The starting design is an antibody Fv that lies across a ferredoxin from Candidatus Woesearchaeota, gripping it with loops from both chains. Plausible as they may look, the structures and binding effects described here are all computed, not measured.

The target sequence: MSDKIVDEKFAKWNGIDRLKIKWNPKIDTDKCIGCGMCVTSCGRDVFRFNYESRKAVVQKPYNCLVGCTSCESWCVAKAISFPDKEYVRDIIKKDGLAAKSVQEVNSNKSKYEVEK

The starting Fv: VH: DVQLQESGPSLVKPSQTLSLTCSVTGDSVTGGYWSWIRKFPGNRLEYMGYVASRERTFYNPSLKSRISITRDTSKNQYYLDLNSVTTEDTATYYCANQDADYWGQGTLVTVSA VL: DIVLTQSPATLSVTPGNSVSLSCRASQSVYVNLHWYQQKSHESPRLLIKFASTRDSGIPSRFSGSGSGTDFTLSINSVETEDFGMYFCQQDMDPSETFGGGTKLEIK

Co-folded model of the target and the binder:
């Protein structure tokens, strides 16, 4: 059920329900040249390929890592769009995520310390 | 809570440009995709297009040479311009966010001489 | 374009009875199919996202099912506030499309 919408391992981002965060690519299929670069190179299974139209589609938009725009850079046809990254910074500020990260790092030295 | 509100003229003459503004409160237009959707007499809905970051757009192919969707992030607004309107463009125009879980109240635009 | 065909066009029901509304897509949209309600003089309201997930605040009498091409919206024990138009919508493709709607009316 939920695995069809978002993979369980991606269902939370910094403790926030991923479905509440409006971050995902969209593909303009008229511009898409069907090269499959986004399909084969995205490590989060966001894209699938339609073999009839020979175009990439966004099938699991919420598998996309919040703030990631790598596939936009790979798309030579400029068919991929995203929201502004400022939206992600606004969430980090609003939910105090930087302060939570400071606490986590300070409390878990053995986990995060530079390897010797 | 996110609120969207359309504004603009309710009457436009044929061959003119229909221009509408969507004012957004409770969220920033930098997040997600910002859409225009219209409802014709007879309850048919048509997705018109969106604007996103770096002014990337998608336009419904049926409108492509006539439509422009832009945004102004400093005013937290986005806009619809539809050129060369005819009576067939008479509709209620809605702005909506990504996933269309928030819609404006809608504004009826009549195109007549 | 992906065509969404809704049936029936009109559905008359006595409050308290249950109904099912159909939406068929001309090609697979996986689970990227959403349902909206629109009452007279109101904006559309999202009911069900991704075929089967109720939006926040939507009563449990609304449920959705299906994937691929065949989708159903079910309303168990219809209440008087449920009368109005119901639309399905797909966003698998940026050329998003809506069904023609089903009018739910009092019998």
């Amino acid at each position: 059920m939920s695995d069809k919408i978002v993979d369980e391992k991606f269902a939370k981002w910094n403790g926030i329900d991923r479905l509440k965060i409006k971050w995902n690519p969209k593909i303009d299929t008229d511009k898409c040249i069907g090269c499959g670069m986004c399909v084969t190179s995205c490590g989060r299974d966001v894209f699938r390929f339609n073999y009839e139209s020979r175009k990439a589609v966004v099938q699991k938009p919420y598998n996309c890592l919040v703030g990631c725009t790598s596939c936009e850079s790979w798309c030579v046809a400029k068919a991929i769009s995203f929201p502004d990254k400022e939206y992600v910074r606004d969430i980090i500020k609003k939910d105090g995520l930087a302060a939570k990260s400071v606490q986590e790092v300070n409390s878990n030295k053995s986990k995060y310390e530079v390897e010797k | 809570d996110v609120q969207l509100q359309e504004s603009g003229p309710s009457l436009v003459k044929p061959s003119q440009t229909l221009s509408l503004t969507c004012s957004v409160t409770g969220d920033s237009v930098t997040g997600g995709y910002w859409s225009w959707i219209r409802k014709f007499p007879g309850n048919r809905l048509e997705y018109m297009g969106y604007v996103a970051s770096r002014e990337r757009t998608f336009y419904n192919p049926s409108l492509k040479s006539r439509i422009s969707i832009t945004r102004d992030t400093s005013k937290n607004q986005y806009y619809l311009d539809l050129n060369s309107v005819t009576t067939e463009d008479t509709a209620t125009y809605y702005c909506a966010n990504q996933d269309a879980d928030y819609w404006g109240q809608g504004t009826l635009v009549t195109v007549s001489a | 374009d992906i065509v969404l065909t809704q049936s029936p066009a009109t559905l008359s029901v006595t409050p308290g009875n249950s109904v099912s509304l159909s939406c068929r897509a001309s090609q697979s949209v996986y689970v990227n199919l959403h349902w909206y309600q629109q009452k007279s003089h109101e904006s559309p309201r999202l009911l069900i996202k991704f075929a089967s997930t109720r939006d926040s605040g939507i009563p449990s009498r609304f449920s959705g099912s299906g994937s691929g091409t065949d989708f159903t919206l079910s309303i168990n024990s219809v209440e008087t506030e449920d009368f109005g138009m119901y639309f399905c919508q797909q966003d698998m493709d940026p050329s998003e499309t809506f069904g023609g709607g089903t009018k739910l009316e009092i019998k």

Numbering runs sequentially along each chain. Antibody residues carry a VH or VL label, and unlabelled ones belong to the target. VH covers the loop from Ser81 to Asp84 and forms salt bridges with Lys22, Glu72 and Asp84, while VL reaches Lys4, Lys26, Gln59 and Tyr62. Each mutant is made from, and compared with, the best design so far: the incumbent.

What does VL P94L do? The proline sits in CDR-L3, resting against Ile27. Predicted affinity is much lower, and no reliable pose emerges. Proline may hold this loop in a shape that the bulkier, more flexible leucine cannot keep.

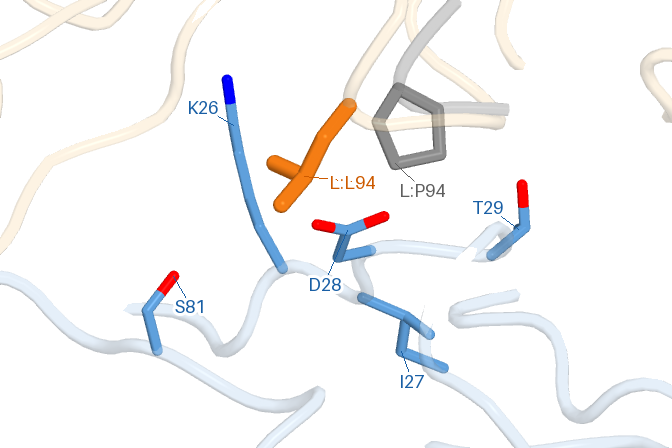
VL P94L near Ile27 and Thr29, with the old side chain gray, the new one orange and target residues blue. In every panel, a dashed line is a polar contact in that particular model; the description keeps to bonds found in a majority of the models.

How about VH Y33F with VL N32D? VH Tyr33 in CDR-H1 hydrogen-bonds to the backbone of Asn24, Lys26 and Ser81 and lies against Lys26 and Ser81 through Pro83; VL Asn32 grazes Val58 and Gln59. The pair is predicted to impair binding severely, leaving the pose uncertain. The missing hydroxyl and the added charge cannot be separated here.

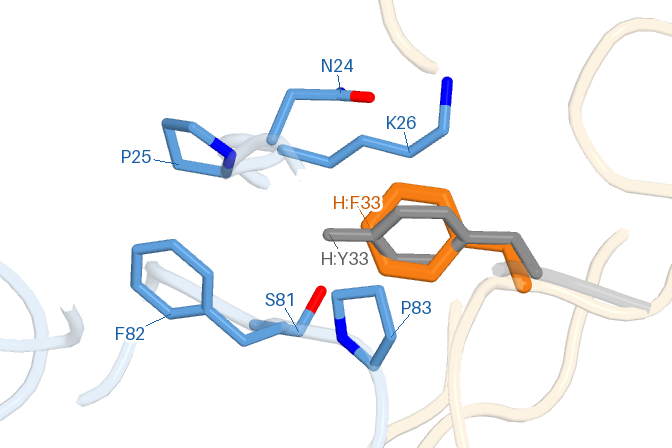
VH Y33F among Asn24, Lys26, Ser81 and Phe82.

What happens with VH G32D/Y33V/D99F and VL Y30F? Besides VH Tyr33, these replace VH Gly32, close to Lys22 and Pro83; VH Asp99, bonded to Lys22 and Tyr62; and VL Tyr30, which lies on Lys4 and Gln59 and hydrogen-bonds to the Lys4 backbone. The modelled interaction gets far weaker, with no settled placement. Losing a ring and a salt bridge together may be too much.

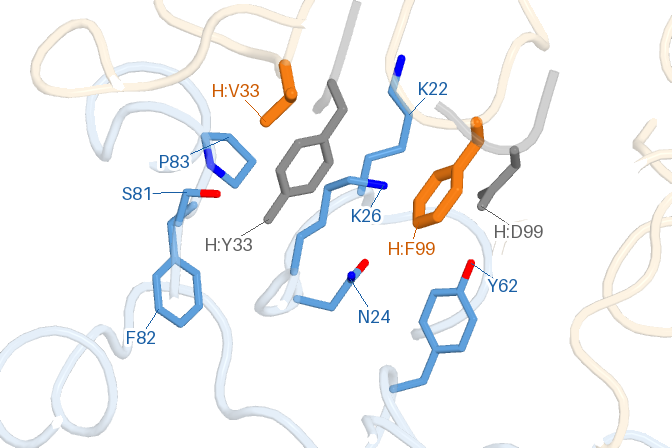
VH Y33V/D99F with Lys22, Lys26, Tyr62 and Phe82.

And VH D99E alone? This CDR-H3 aspartate has a salt bridge to Lys22 and a hydrogen bond to Tyr62. Although the charge is kept, the substitution is computed to be highly unfavorable, and the pose is unresolved. An extra methylene probably puts the carboxylate where it no longer fits.

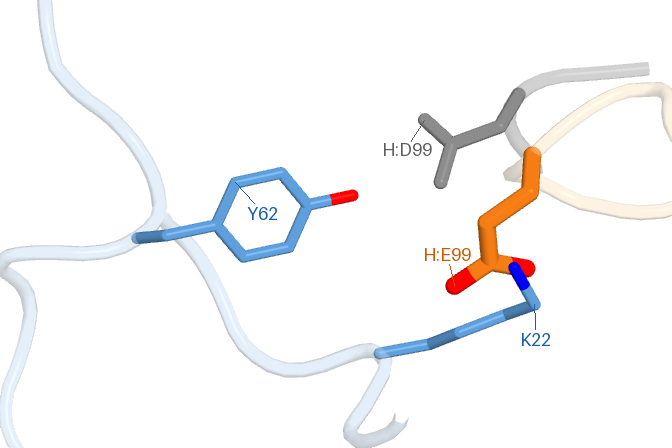
VH D99E beside Lys22 and Tyr62.

How does VH R54Q/R56Y/D101E with VL Y30N fare? Both CDR-H2 arginines pair with Glu72, VH Asp101 pairs with Lys22, and VL Tyr30 covers Lys4. Predicted affinity falls steeply, and the model cannot place the Fv with confidence. Stripping Glu72 of its positive partners is one plausible cause.

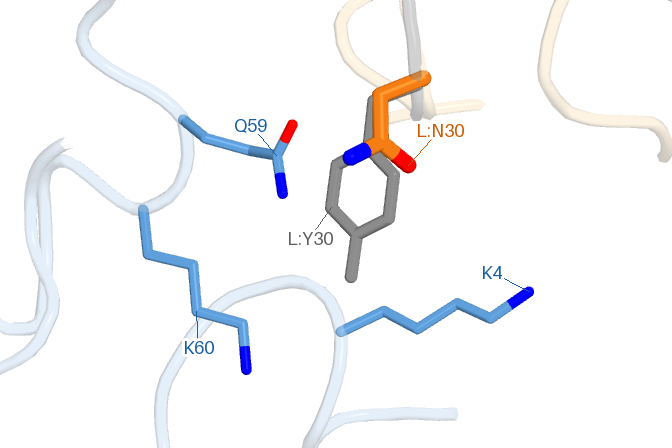
VL Y30N near Lys4, Gln59 and Lys60.

What about VH S53N/R56K/F58L with VL Y30Q? In CDR-H2, VH Ser53 hydrogen-bonds to the Phe82 and Pro83 backbone, VH Arg56 meets Glu72 and Ser81, and VH Phe58 leans on Asp28; VL Tyr30 sits on Lys4. This set is predicted to weaken binding greatly and yields no dependable pose. Asparagine may crowd the close backbone pairing, though two aromatic rings also disappear.

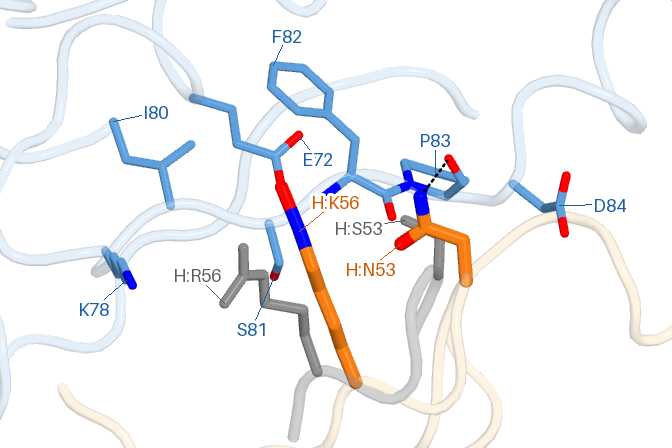
VH S53N/R56K alongside Glu72 and Ser81 through Asp84.

Where does VH T30A/R56K with VL Y30K/E96D lead? VH Thr30 touches Asp84, VH Arg56 pairs with Glu72, VL Tyr30 rests on Lys4, and VL Glu96 pairs with Lys26. The modelled interaction is much weaker and its geometry unclear. Shorter side chains could strain the salt bridges, and the new VL lysine could repel Lys4.

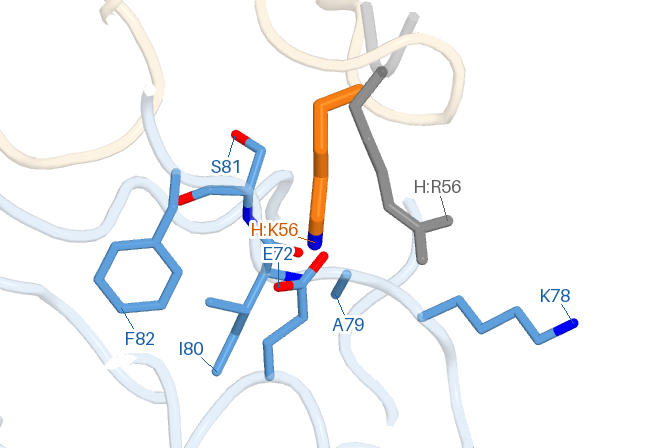
VH R56K near Glu72, Lys78 and Ser81.

What comes of VH S28R/G31S? In CDR-H1, VH Ser28 has no lasting contact, and VH Gly31 only brushes Pro83 and Tyr87. Predicted affinity is higher, and this mutant becomes the incumbent. VH Arg28 forms a salt bridge with Asp90, and VH Ser31 settles against Tyr87. Together they seem to extend the interface onto a target helix, though their shares are unknown.

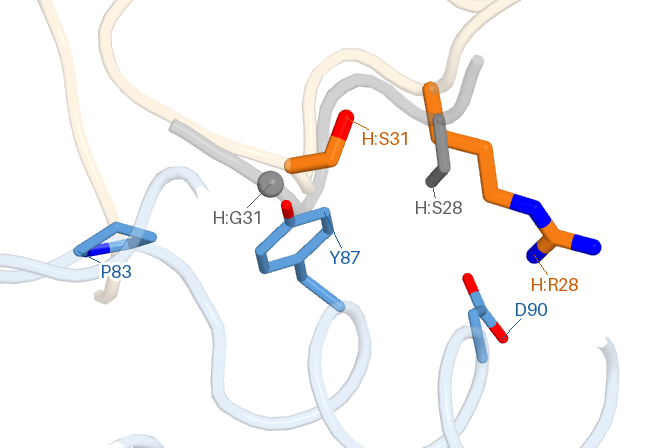
VH S28R/G31S with Pro83, Tyr87 and Asp90.

What is the effect of VH Y33F/E55G/F58Y with VL P94L? VH Tyr33 nestles between Lys26 and Phe82, VH Glu55 has no regular partner, VH Phe58 meets Asp28, and VL Pro94 touches Ile27 and Thr29. The combination is computed to be very unfavorable, with no trustworthy pose. VL P94L is the natural suspect, given its result alone.

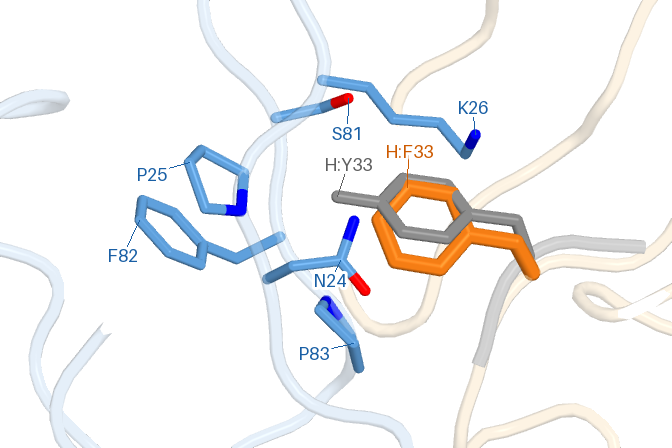
VH Y33F near Lys26 and Ser81 through Pro83.

How does VH R28E/S53T/R54Q/N97D compare? VH Arg28 and VH Arg54 pair with Asp90 and Glu72, VH Ser53 hugs the Phe82 backbone, and VH Asn97 skims Lys22. The modelled interaction weakens sharply, and the placement is doubtful. Swapping positive charge for negative beside these target acids is a likely contributor.

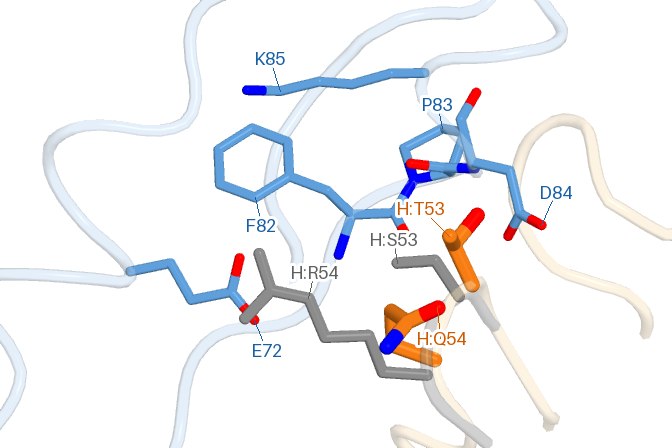
VH S53T/R54Q near Glu72, Phe82 and Asp84.

What does VH Y33F do by itself? It removes the hydroxyl that bonds to the backbone of Asn24, Lys26 and Ser81. The substitution is predicted to improve binding and is carried forward. The ring still lies against Lys26, Ser81, Phe82 and Pro83, so the hydroxyl's bonds perhaps never repaid the cost of burying it. The earlier losses involving VH Y33F now look attributable to its companions, including VL N32D.

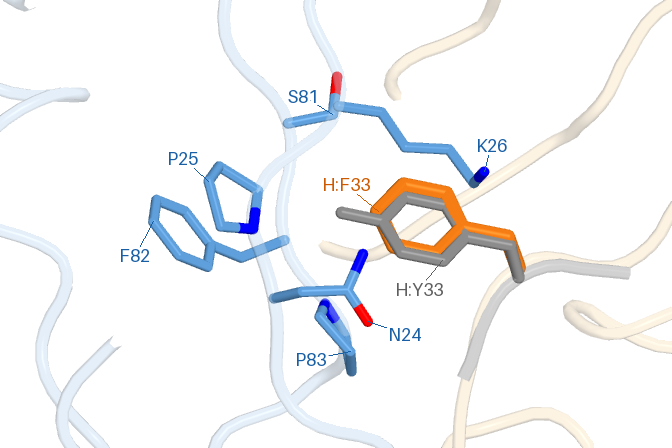
VH Y33F with Asn24, Lys26, Ser81, Phe82 and Pro83.

And VH S31D/Y50W/T57R/Y59K? VH Ser31 rests on Tyr87 and VH Tyr50 on Lys26, while VH Thr57 grazes Asp28 and Lys31 and VH Tyr59 makes no stable contact. Predicted affinity is far lower, without a convincing pose. The aspartate would approach an acidic stretch and tryptophan may be too large, but neither is tested alone.

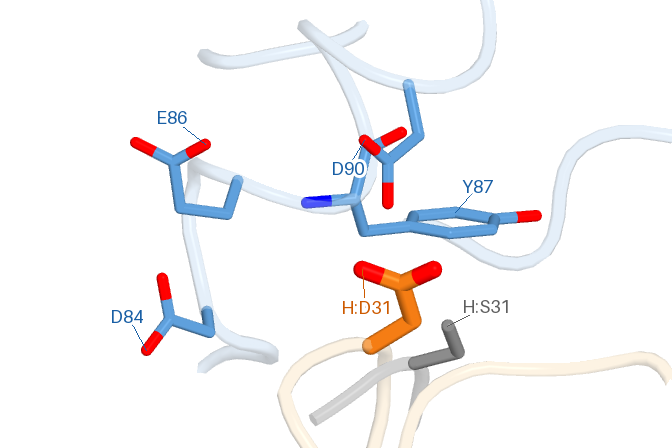
VH S31D near Asp84, Glu86, Tyr87 and Asp90.

What happens with VH D101E? The CDR-H3 aspartate forms a salt bridge with Lys22. The modelled interaction is essentially unchanged, so the incumbent stays. Glutamate makes the same bridge, suggesting that this position has room for a longer acid, as VH Asp99 did not.

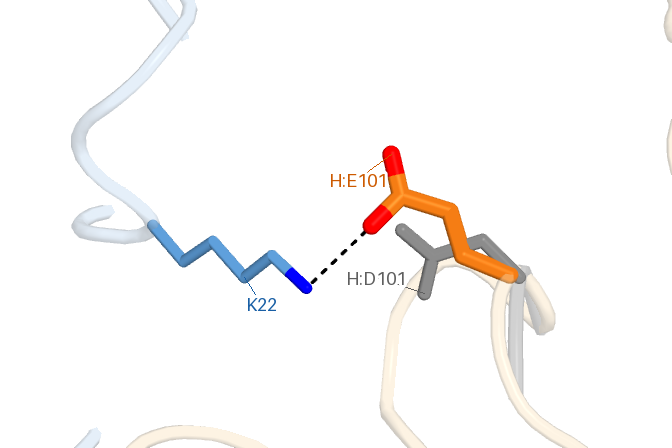
VH D101E beside Lys22.

How does VH T30V/S31V/Q98N with VL D93Y turn out? VH Thr30 contacts Asp84, VH Ser31 touches Tyr87, VH Gln98 hydrogen-bonds to Asn24, and VL Asp93 just reaches Thr29. The set is predicted to strengthen binding and becomes the incumbent. VL Tyr93 now lies on Val57, VH Val31 keeps Tyr87, and VH Ser53 trades some contact with Phe82 and Pro83 for a hydrogen bond to Asp84. VH Val30 and VH Asn98 give up their predecessors' contacts, and VH Asp99 loses its bridge to Lys22. Better nonpolar packing may outweigh these losses, though no single substitution can be credited.

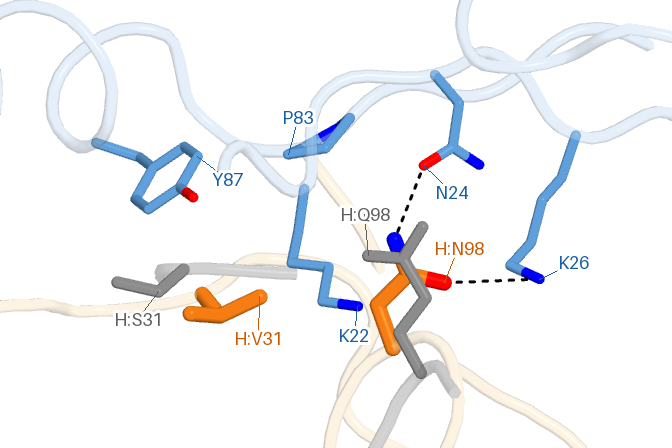
VH S31V/Q98N with Lys22, Asn24 and Tyr87.

What about VH F33Q with VL Y30I? The VH ring sits between Lys26 and Phe82, and the VL ring spans Lys4, Gln59 and Lys60. The pair is predicted to impair binding badly, and no clear pose remains. Neither replacement offers the broad, flat face these sites appear to use.

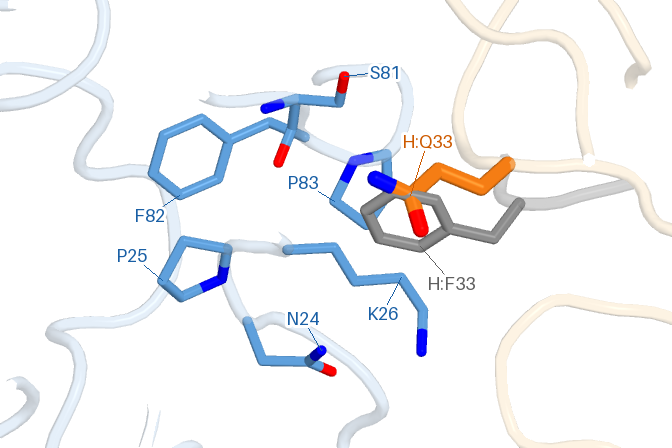
VH F33Q among Lys26, Ser81, Phe82 and Pro83.

What does VL N32Q/T53L bring? VL Asn32 in CDR-L1 now hydrogen-bonds to the Gln59 backbone, and VL Thr53 in CDR-L2 lightly touches Ile5 and Leu19. Predicted affinity drops a long way. Glutamine keeps the bond and leucine adds little, but across the interface VH Ser53 loses its hydrogen bonds to Phe82 and Asp84. The larger side chains may nudge the whole Fv out of register.

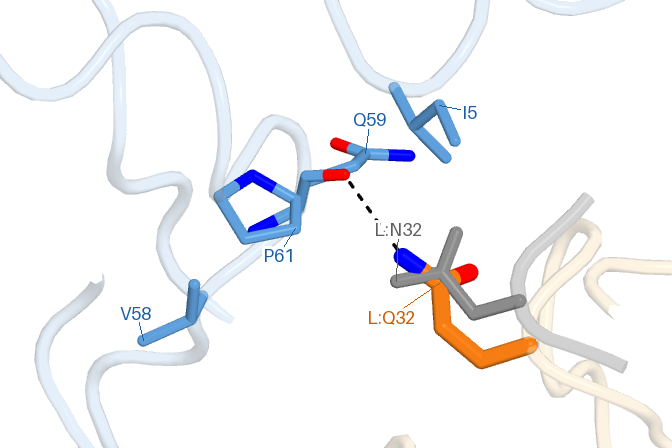
VL N32Q near Ile5, Val58, Gln59 and Pro61.

And VL N32Q on its own? It lengthens the amide that bonds to the Gln59 backbone. The modelled interaction gets weaker, though less drastically than with VL T53L alongside. Here the hydrogen bond disappears, and VL Tyr30 slips off Lys60. With aspartate also suspect, a short, neutral amide seems the best fit.

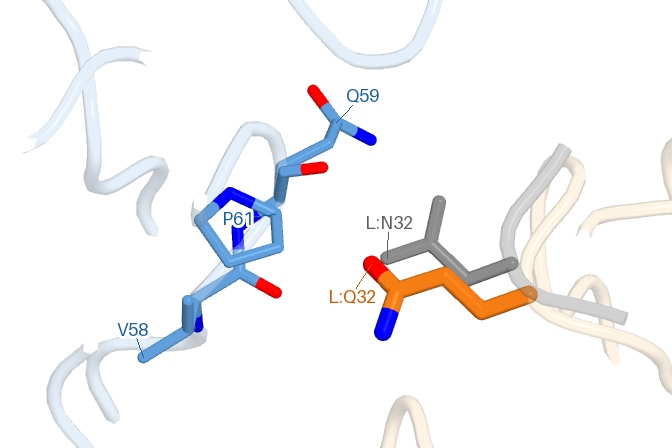
VL N32Q beside Val58, Gln59 and Pro61.

What follows from VH D101E with VL M92L? The aspartate pairs with Lys22, and the CDR-L3 methionine lies against Gln59. Predicted affinity is about level, and the incumbent is kept. The salt bridge survives and leucine adds contact with Val57, but VL Tyr30 loses its Lys4 hydrogen bond and its touch on Lys60. Gains and losses may simply cancel.

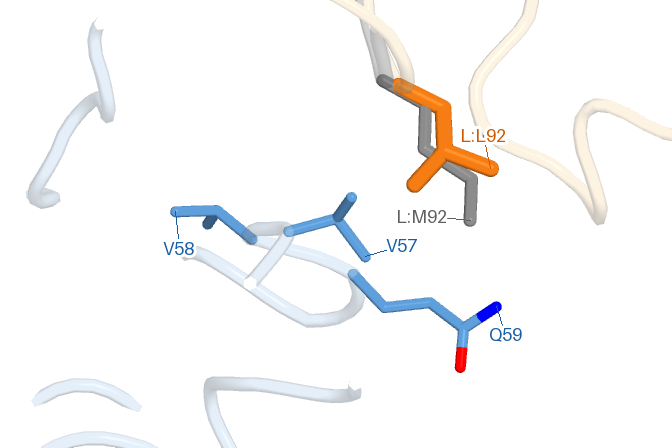
VL M92L with Val57, Val58 and Gln59.

The best design overall carries VH S28R/T30V/G31V/Y33F/Q98N and VL D93Y. Its predicted affinity is much higher than the starting design's, and its interface is modelled with confidence.

Its sequence: VH: DVQLQESGPSLVKPSQTLSLTCSVTGDRVVVGFWSWIRKFPGNRLEYMGYVASRERTFYNPSLKSRISITRDTSKNQYYLDLNSVTTEDTATYYCANNDADYWGQGTLVTVSA VL: DIVLTQSPATLSVTPGNSVSLSCRASQSVYVNLHWYQQKSHESPRLLIKFASTRDSGIPSRFSGSGSGTDFTLSINSVETEDFGMYFCQQDMYPSETFGGGTKLEIK

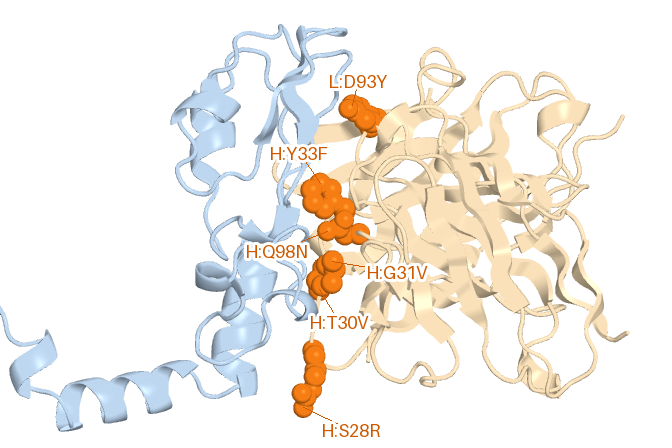
The final complex, with the target pale blue, the Fv pale orange and the substituted side chains as orange spheres.

For this target, the predictions favor an aromatic ring at VH position 33, between Lys26 and the Ser81 to Pro83 loop, with phenylalanine preferred to tyrosine. Around it, the best model has VH Val31 on Tyr87, VL Tyr93 on Val57, and VH Arg28 against Lys94 rather than its earlier partner Asp90, all introduced in combinations.

Charges are matched across the interface: VH Arg54 and VH Arg56 face Glu72, VH Arg71 faces Asp84, VL Glu96 faces Lys26, and either acid at VH position 101 serves Lys22. The two CDR-H2 arginines, the small VH Ser53 and the aromatic VL Tyr30 look worth keeping, although they are only ever changed alongside other residues. The firmest warnings come from single substitutions: the predictions disfavor replacing VL Pro94 with leucine, and lengthening VH Asp99 or VL Asn32 by even one methylene.